# A nanobody against a Nitrospiria STAS domain

The site on this STAS domain-containing protein from Nitrospiria is a helical surface where phenylalanines and aliphatic residues lie among amides and glutamates. A binder has to cover the nonpolar side chains without depriving their polar neighbors of hydrogen bonds. Structures and effects alike come from computer prediction, and none is measured.

Target: MYCEQRVRNGTTILECFGRFDETDTNQFVQTLEQLQGQGIRDIILNLSPVYYLDPKVVNLLIFAQQFIQANAGTISLVSPLSSVRNELIRGNIHNTIPTFESLYDAMHRPHSAYAECSS

Starting nanobody (VHH): QVQLQESGGGLVQPGGSLRLSCAASGTTDSNYLMGWYRQAPGKERELVASINSLGFTLYAESVEGRFTISRDNVKNTLYLQMNSLKPEDTAMYYCRDFRNNSWGQGTQVTVSS

Predicted structure:
């Protein structure tokens, strides 16, 4: 697996490519530590370029959320409609971490739109 | 404020076992996410294992199947059972409370003949 850190409109995005399996655990945790050391609290983890996700990675995603939340941060996911999404659903990630079908949706959260609809 | 104190390190031969303990004291609500890290000379500190309040665990690939993290909520103590120890496991081991960002002072584990 290969990950790139990007900043778009002030939002930090971690884009991951290829196969995401248990052999990526140490590198992924080191990436989280680096983001924390940079003072970055809020991230979008974009998994749309990932074409395979090992069931054991579910535990790593749970850790990532707890790691970020421990410092008052937020994490959201972008996941494609694929076998990758099925593994996330099987691990109950969609009910644990805010999950979106596209990066655009993750970056344009409907918080303000919800308030307008309620009025 | 949480204070963490590790114990149980020492010198052991390859293939041996040790159990590390981390006693937590201070304010009453500190069991959200806890973990063990290690740092060998000349290397970066790395996560060895973590456990959350629901019992979900995460292990580094290098220790999976050999190490077991657990906690005793009555004693407010975190454990790391280390079996089948290798020279590569030689390091200073640290306990971490992620919510309070608190670290212990560490306990040395040395695996050598």
């Amino acid at each position: 697996m290969y990950c790139e850190q990007r900043v778009r409109n002030g939002t930090t995005i971690l884009e991951c490519f290829g196969r995401f399996d248990e052999t990526d655990t140490n590198q992924f945790v080191q990436t989280l530590e680096q983001l924390q050391g940079q003072g970055i609290r809020d991230i979008i983890l974009n998994l749309s370029p990932v074409y395979y996700l090992d069931p054991k990675v579910v535990n790593l995603l749970i850790f990532a959320q707890q790691f970020i939340q421990a410092n008052a941060g937020t994490i959201s996911l972008v996941s494609p409609l694929s076998s990758v999404r099925n593994e996330l659903i099987r691990g109950n990630i969609h009910n644990t971490i805010p999950t979106f079908e596209s990066l655009y949706d993750a970056m344009h959260r409907p918080h303000s739109a919800y308030a307008e609809c309620s009025s | 404020q949480v204070q963490l104190q590790e114990s149980g390190g020492g010198l052991v031969q390859p293939g041996g076992s040790l159990r590390l303990s981390c006693a937590a004291s201070g304010t009453t609500d500190s069991n959200y996410l806890m973990g063990w890290y290690r740092q060998a000379p000349g290397k970066e500190r790395e996560l060895v294992a973590s456990i959350n309040s629901l019992g979900f665990t995460l292990y580094a690939e290098s220790v999976e199947g050999r190490f077991t993290i657990s906690r005793d909520n009555v004693k407010n103590t975190l454990y790391l059972q280390m079996n089948s120890l290798k020279p590569e496991d030689t390091a200073m081991y640290y306990c971490r409370d992620f919510r309070n960002n608190s670290w212990g002072q560490g306990t040395q584990v040395t695996v050598s003949s």

Numbering is sequential along each chain and follows no antibody scheme. Initially, the binder's Leu33, Leu47, Ser50, Leu58 and Phe98 surround the target's Phe63, while its Tyr37 and Arg96 engage the target's Glu33. Each mutant is built from, and compared with, the running best.

## CDR3 and CDR2 along the helices

The binder with R99N should bind the target more avidly than the starting design. Its Arg99, in CDR3, only grazes the target's Ala70, whereas Asn99 rests against it. A short, neutral side chain may fit more easily beside this small nonpolar residue. The mutant becomes the running best.

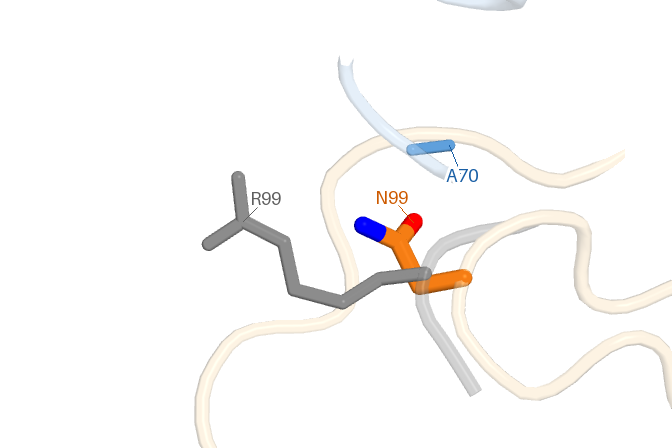
R99N beside the target's Ala70, with the old side chain gray, the new one orange and target residues blue. The close-ups each come from a single predicted structure, whose polar contacts are dashed; the text counts only contacts that most of the models share.

With L58W+R96S, predicted binding suffers greatly. In the running best, Leu58 of CDR2 lies against the target's Thr25, Asn59, Leu60 and Phe63, and Arg96 of CDR3 hydrogen-bonds to the target's Gln36. The mutant has no reliable docked structure. Tryptophan may be too bulky and serine too short, but their effects cannot be separated.

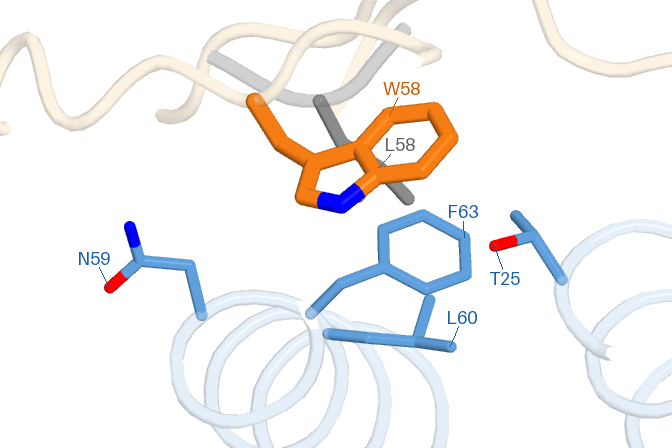
L58W with the target's Thr25, Asn59, Leu60 and Phe63.

The predicted effect of F56N is favorable. Both the old and new CDR2 side chains lie against the target's Ile62, so the contacts do not explain the gain. An amide may simply suit a partly exposed position better than an aromatic ring does. F56N is carried forward.

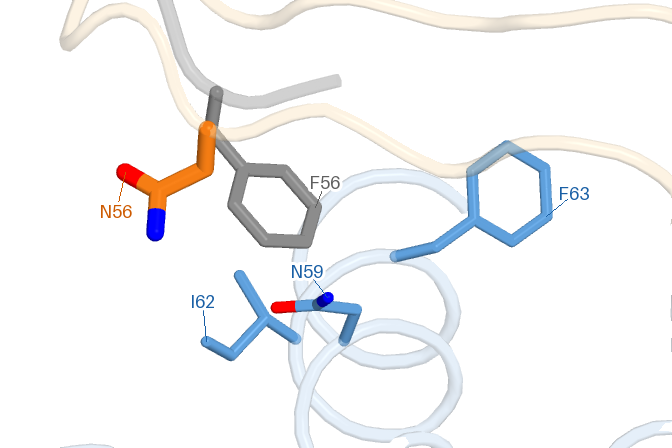
F56N with the target's Asn59, Ile62 and Phe63.

The binder with N52T+N99W should bind much less avidly than the running best, and it docks differently. Binder residue 52 leaves the target's Gln66 for Asn26 and Val29, hydrogen-bonding to Asn26. Binder residue 99 leaves the target's Ala70 for Asp21, Glu22, Asp54, Lys56 and Val57. These new contacts belong to a less favorable arrangement, which cannot be assigned to either mutation alone.

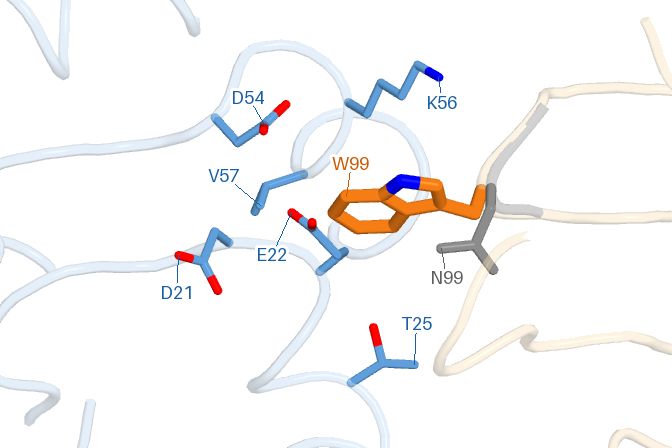
N99W with the target's Asp21, Glu22, Thr25, Asp54, Lys56 and Val57, the old binder superposed on the new pose.

With L58V, predicted binding is essentially unaffected. Valine keeps leucine's contacts with the target's Asn59, Leu60 and Phe63 but no longer reaches Thr25. The backbone of the binder's Thr57 also gains a hydrogen bond to the target's Asn59. A smaller aliphatic group appears sufficient, though it offers no advantage, and Leu58 stays.

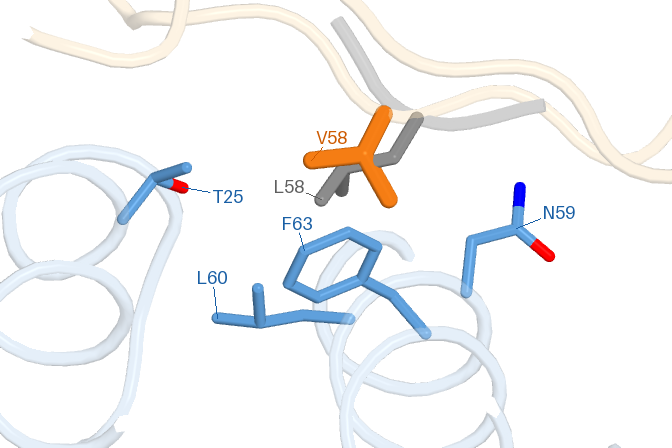
L58V with the target's Thr25, Asn59, Leu60 and Phe63.

## The surface around the target's Gln66

The computed effect of L33F+N52H is favorable. In CDR1, Leu33 touches the target's Phe63 and Gln66, and Phe33 extends this coverage to Phe67 and Ala70. In CDR2, His52 lies against Gln66 as asparagine did, and the binder's Asn56 gains a hydrogen bond to that glutamine. The larger rings plausibly fill this surface more completely, although their separate shares are unknown. Both mutations enter the running best.

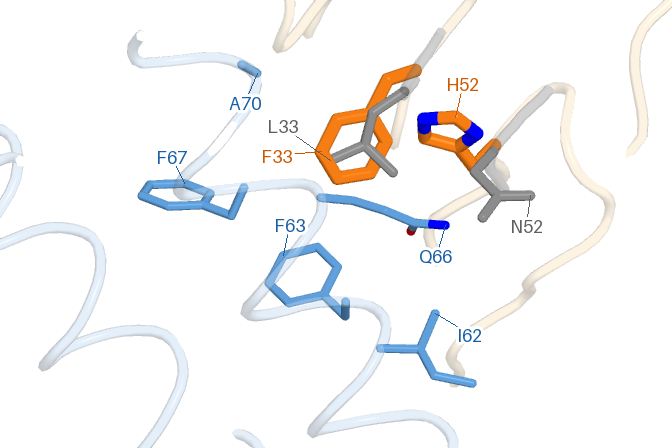
L33F+N52H with the target's Ile62, Phe63, Gln66, Phe67 and Ala70.

The binder with F33L+H52S should bind far less avidly than the running best. Its Leu33 loses the target's Ala70, and its Ser52 makes only marginal contact with the target's Gln66. The binder's Ser53 gains backbone and side-chain hydrogen bonds to Gln66, while Asn56 loses its own, and framework Glu61 parts from the target's Glu22. The new hydrogen bonds apparently cannot make up for the lost packing.

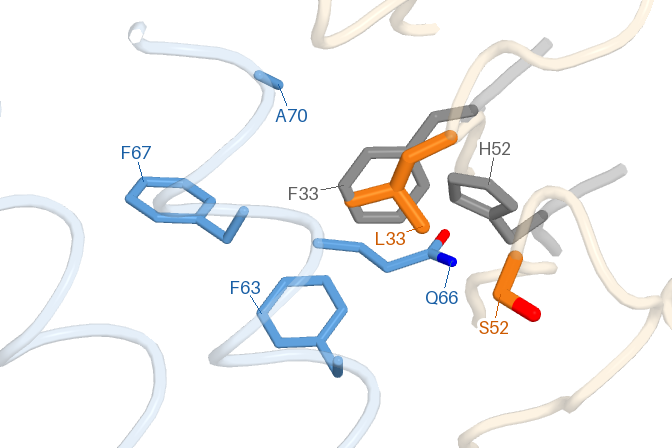
F33L+H52S with the target's Phe63, Gln66, Phe67 and Ala70.

With F33L+N101S, predicted binding suffers. The binder's Leu33 again keeps the target's Phe63, Gln66 and Phe67 but misses Ala70. CDR3 residue 101 merely trades a glancing contact with the target's Gln36 for one with Asn71. The loss of the phenyl ring is the likelier cause, though this pair does not isolate it.

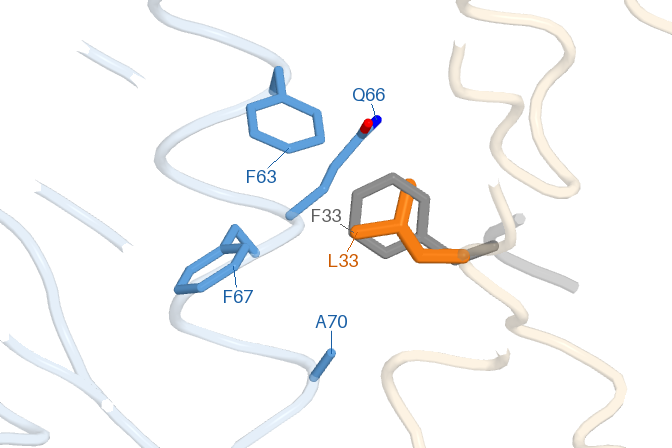
F33L with the target's Phe63, Gln66, Phe67 and Ala70.

## The edge of CDR2

The modelled effect of Y59R is strongly unfavorable. The binder's Tyr59 only brushes the target's Thr25, and Arg59, in a shifted pose, only brushes Phe67. The binder's Tyr37 loses its packing against the target's Glu33, and Asn56 loses both Ile62 and its hydrogen bond to Gln66. Tyrosine's own contact is too slight to explain this, so it may instead support the binder's local structure.

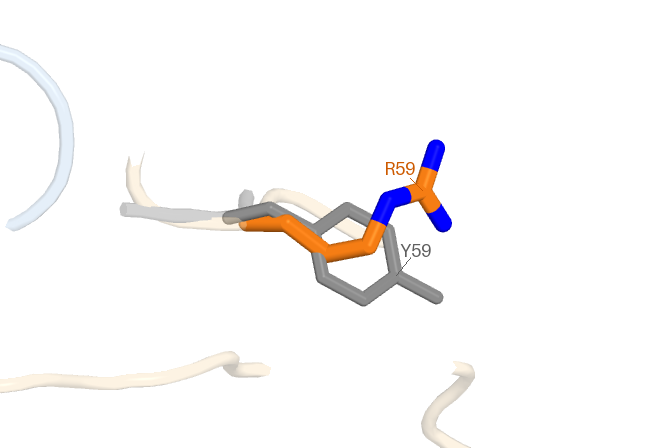
Y59R, with the old binder superposed on the new pose and no target residue near enough to draw.

The binder with T57Q should bind about as avidly as the running best. Either side chain just skims the target's Asn59. The hydrogen bond from the binder's Asn56 to the target's Gln66 disappears without evident cost, suggesting that it contributes little. Thr57 is retained.

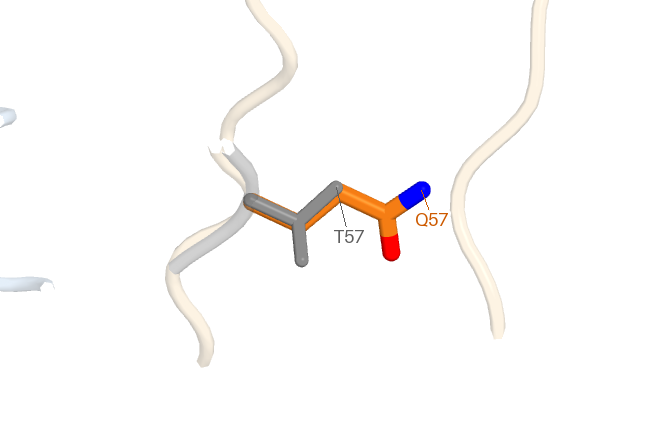
T57Q, with no target residue near enough to draw.

## Contacts around the target's Phe63 and Glu33

With F33V, predicted binding suffers severely. The binder's Phe33 spans the target's Phe63, Gln66, Phe67 and Ala70, whereas the valine mutant yields no dependable complex. A short, branched side chain probably cannot cover this patch. As a single mutation, it directly supports the importance of the larger residue.

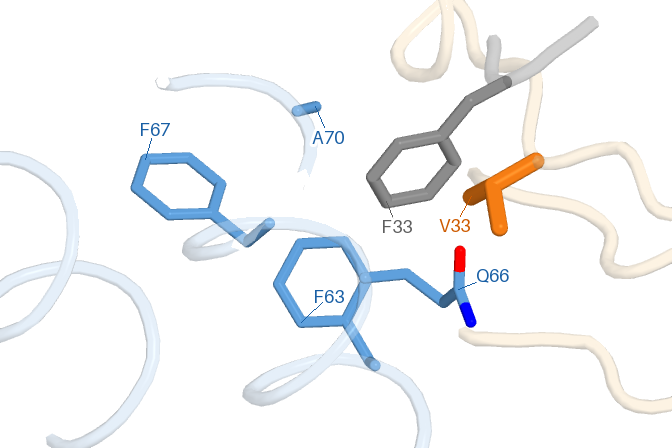
F33V with the target's Phe63, Gln66, Phe67 and Ala70.

The predicted effect of R96H is strongly unfavorable. The binder's Arg96 forms a salt bridge with the target's Glu33 and a hydrogen bond to Gln36, and with histidine no binding mode can be assigned with confidence. Histidine is shorter and mostly uncharged at neutral pH, so it probably lacks both the reach and the charge needed here.

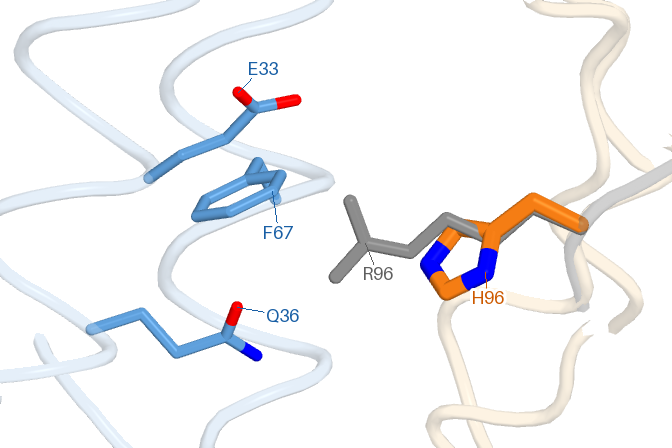
R96H superposed on the earlier design's pose, with the target's Glu33, Gln36 and Phe67.

The binder with H52T should bind less avidly than the running best. Threonine still touches the target's Gln66, but the binder's Phe33 loses the target's Ala70, and a hydrogen bond to Gln66 passes from the binder's Asn56 to Ser53. Histidine may therefore help seat the neighboring phenyl ring as well as covering the glutamine.

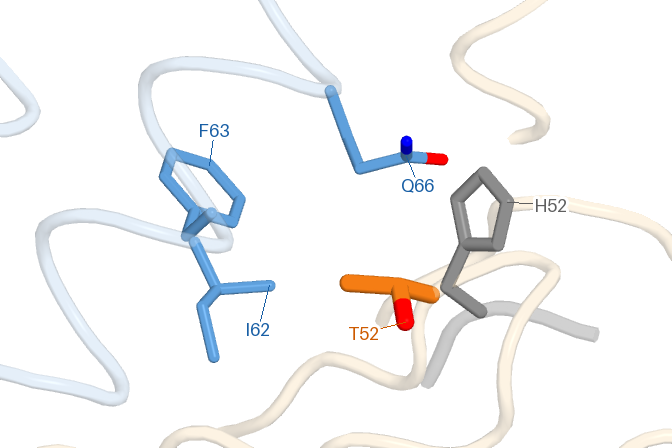
H52T with the target's Ile62, Phe63 and Gln66.

With L58Y, computed binding suffers. Tyrosine keeps the target's Asn59 and Leu60 but loses Thr25 and Phe63, and the binder's Glu61 loses the target's Thr23. The tolerated valine also gave up Thr25 yet kept Phe63, which suggests that this position needs a compact side chain able to settle against that ring.

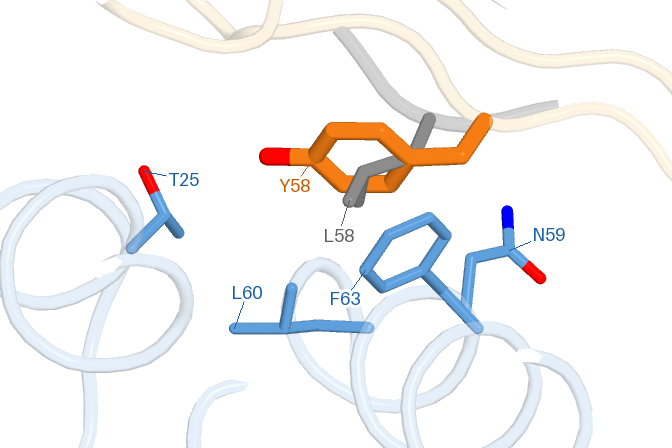
L58Y with the target's Thr25, Asn59, Leu60 and Phe63.

## CDR2 and CDR3 beside the target's amides

T57N has essentially no predicted effect on binding. The binder's residue 57 remains at the fringe of the target's Asn59. Its neighbor Asn56 gains contact with Asn59 and loses the hydrogen bond to the target's Gln66, which instead bonds to the backbone of the binder's Gly55. These polar contacts appear interchangeable, and the running best stands.

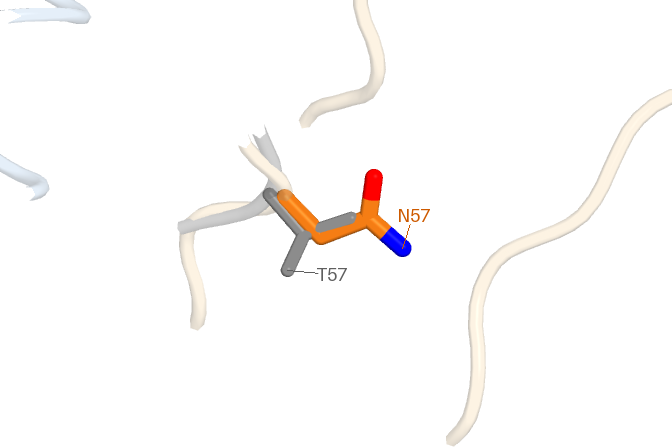
T57N, with no target residue near enough to draw.

The binder with R96I+N101Q should bind far less avidly than the running best, and no credible docking emerges. Isoleucine cannot reproduce Arg96's salt bridge with the target's Glu33 or its hydrogen bond to Gln36, whereas the binder's Asn101 had only a faint contact with Gln36. Arginine loss is the probable cause, consistent with R96H, although N101Q may contribute.

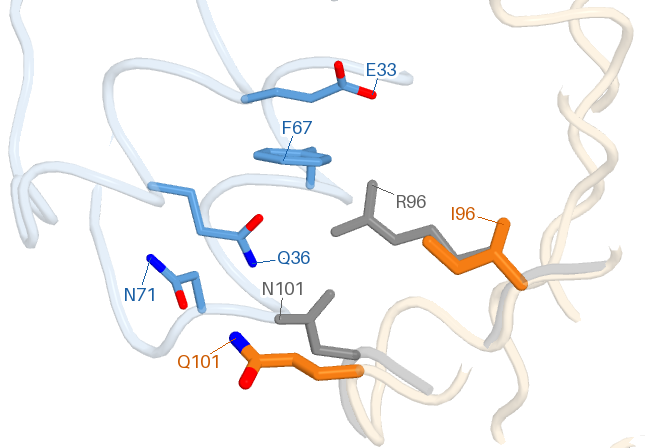
R96I+N101Q superposed on the earlier design's pose, with the target's Glu33, Gln36, Phe67 and Asn71.

## The complete interface

The best design overall carries L33F+N52H+F56N+R99N. It is predicted to bind far better than the starting nanobody, with a confidently modelled interface.

Final sequence: QVQLQESGGGLVQPGGSLRLSCAASGTTDSNYFMGWYRQAPGKERELVASIHSLGNTLYAESVEGRFTISRDNVKNTLYLQMNSLKPEDTAMYYCRDFNNNSWGQGTQVTVSS

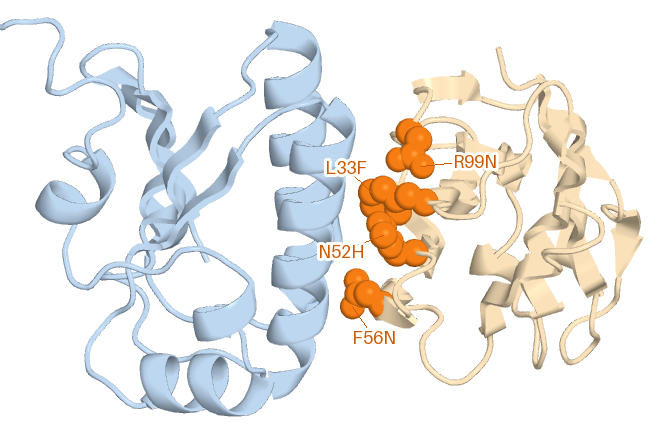
The whole final complex, with the target pale blue, the binder pale orange and side chains that differ from the start as orange spheres.

The predictions favor close nonpolar coverage of the target's Phe63 and Phe67, together with a positive charge that reaches its Glu33. On the binder, this means phenylalanine at 33, a compact aliphatic residue such as leucine or valine at 58, and arginine at 96. Histidine is preferred at 52, against the target's Gln66, and asparagine improves on the starting residues at 56 and 99. The binder's Tyr37, Leu47, Ser50 and Phe98 complete the central surface, and its Glu46 hydrogen-bonds to the target's Asn26, but none of these is tested by mutation.

Binder position 57 tolerates the polar replacements tried, whereas Tyr59 is best retained despite its minimal contact. The predictions disfavor smaller side chains at 33 or 52, aromatic rings at 58, and any tested replacement of Arg96. Throughout, they favor preserving the packing and the salt bridge over adding hydrogen bonds to the target's Gln66.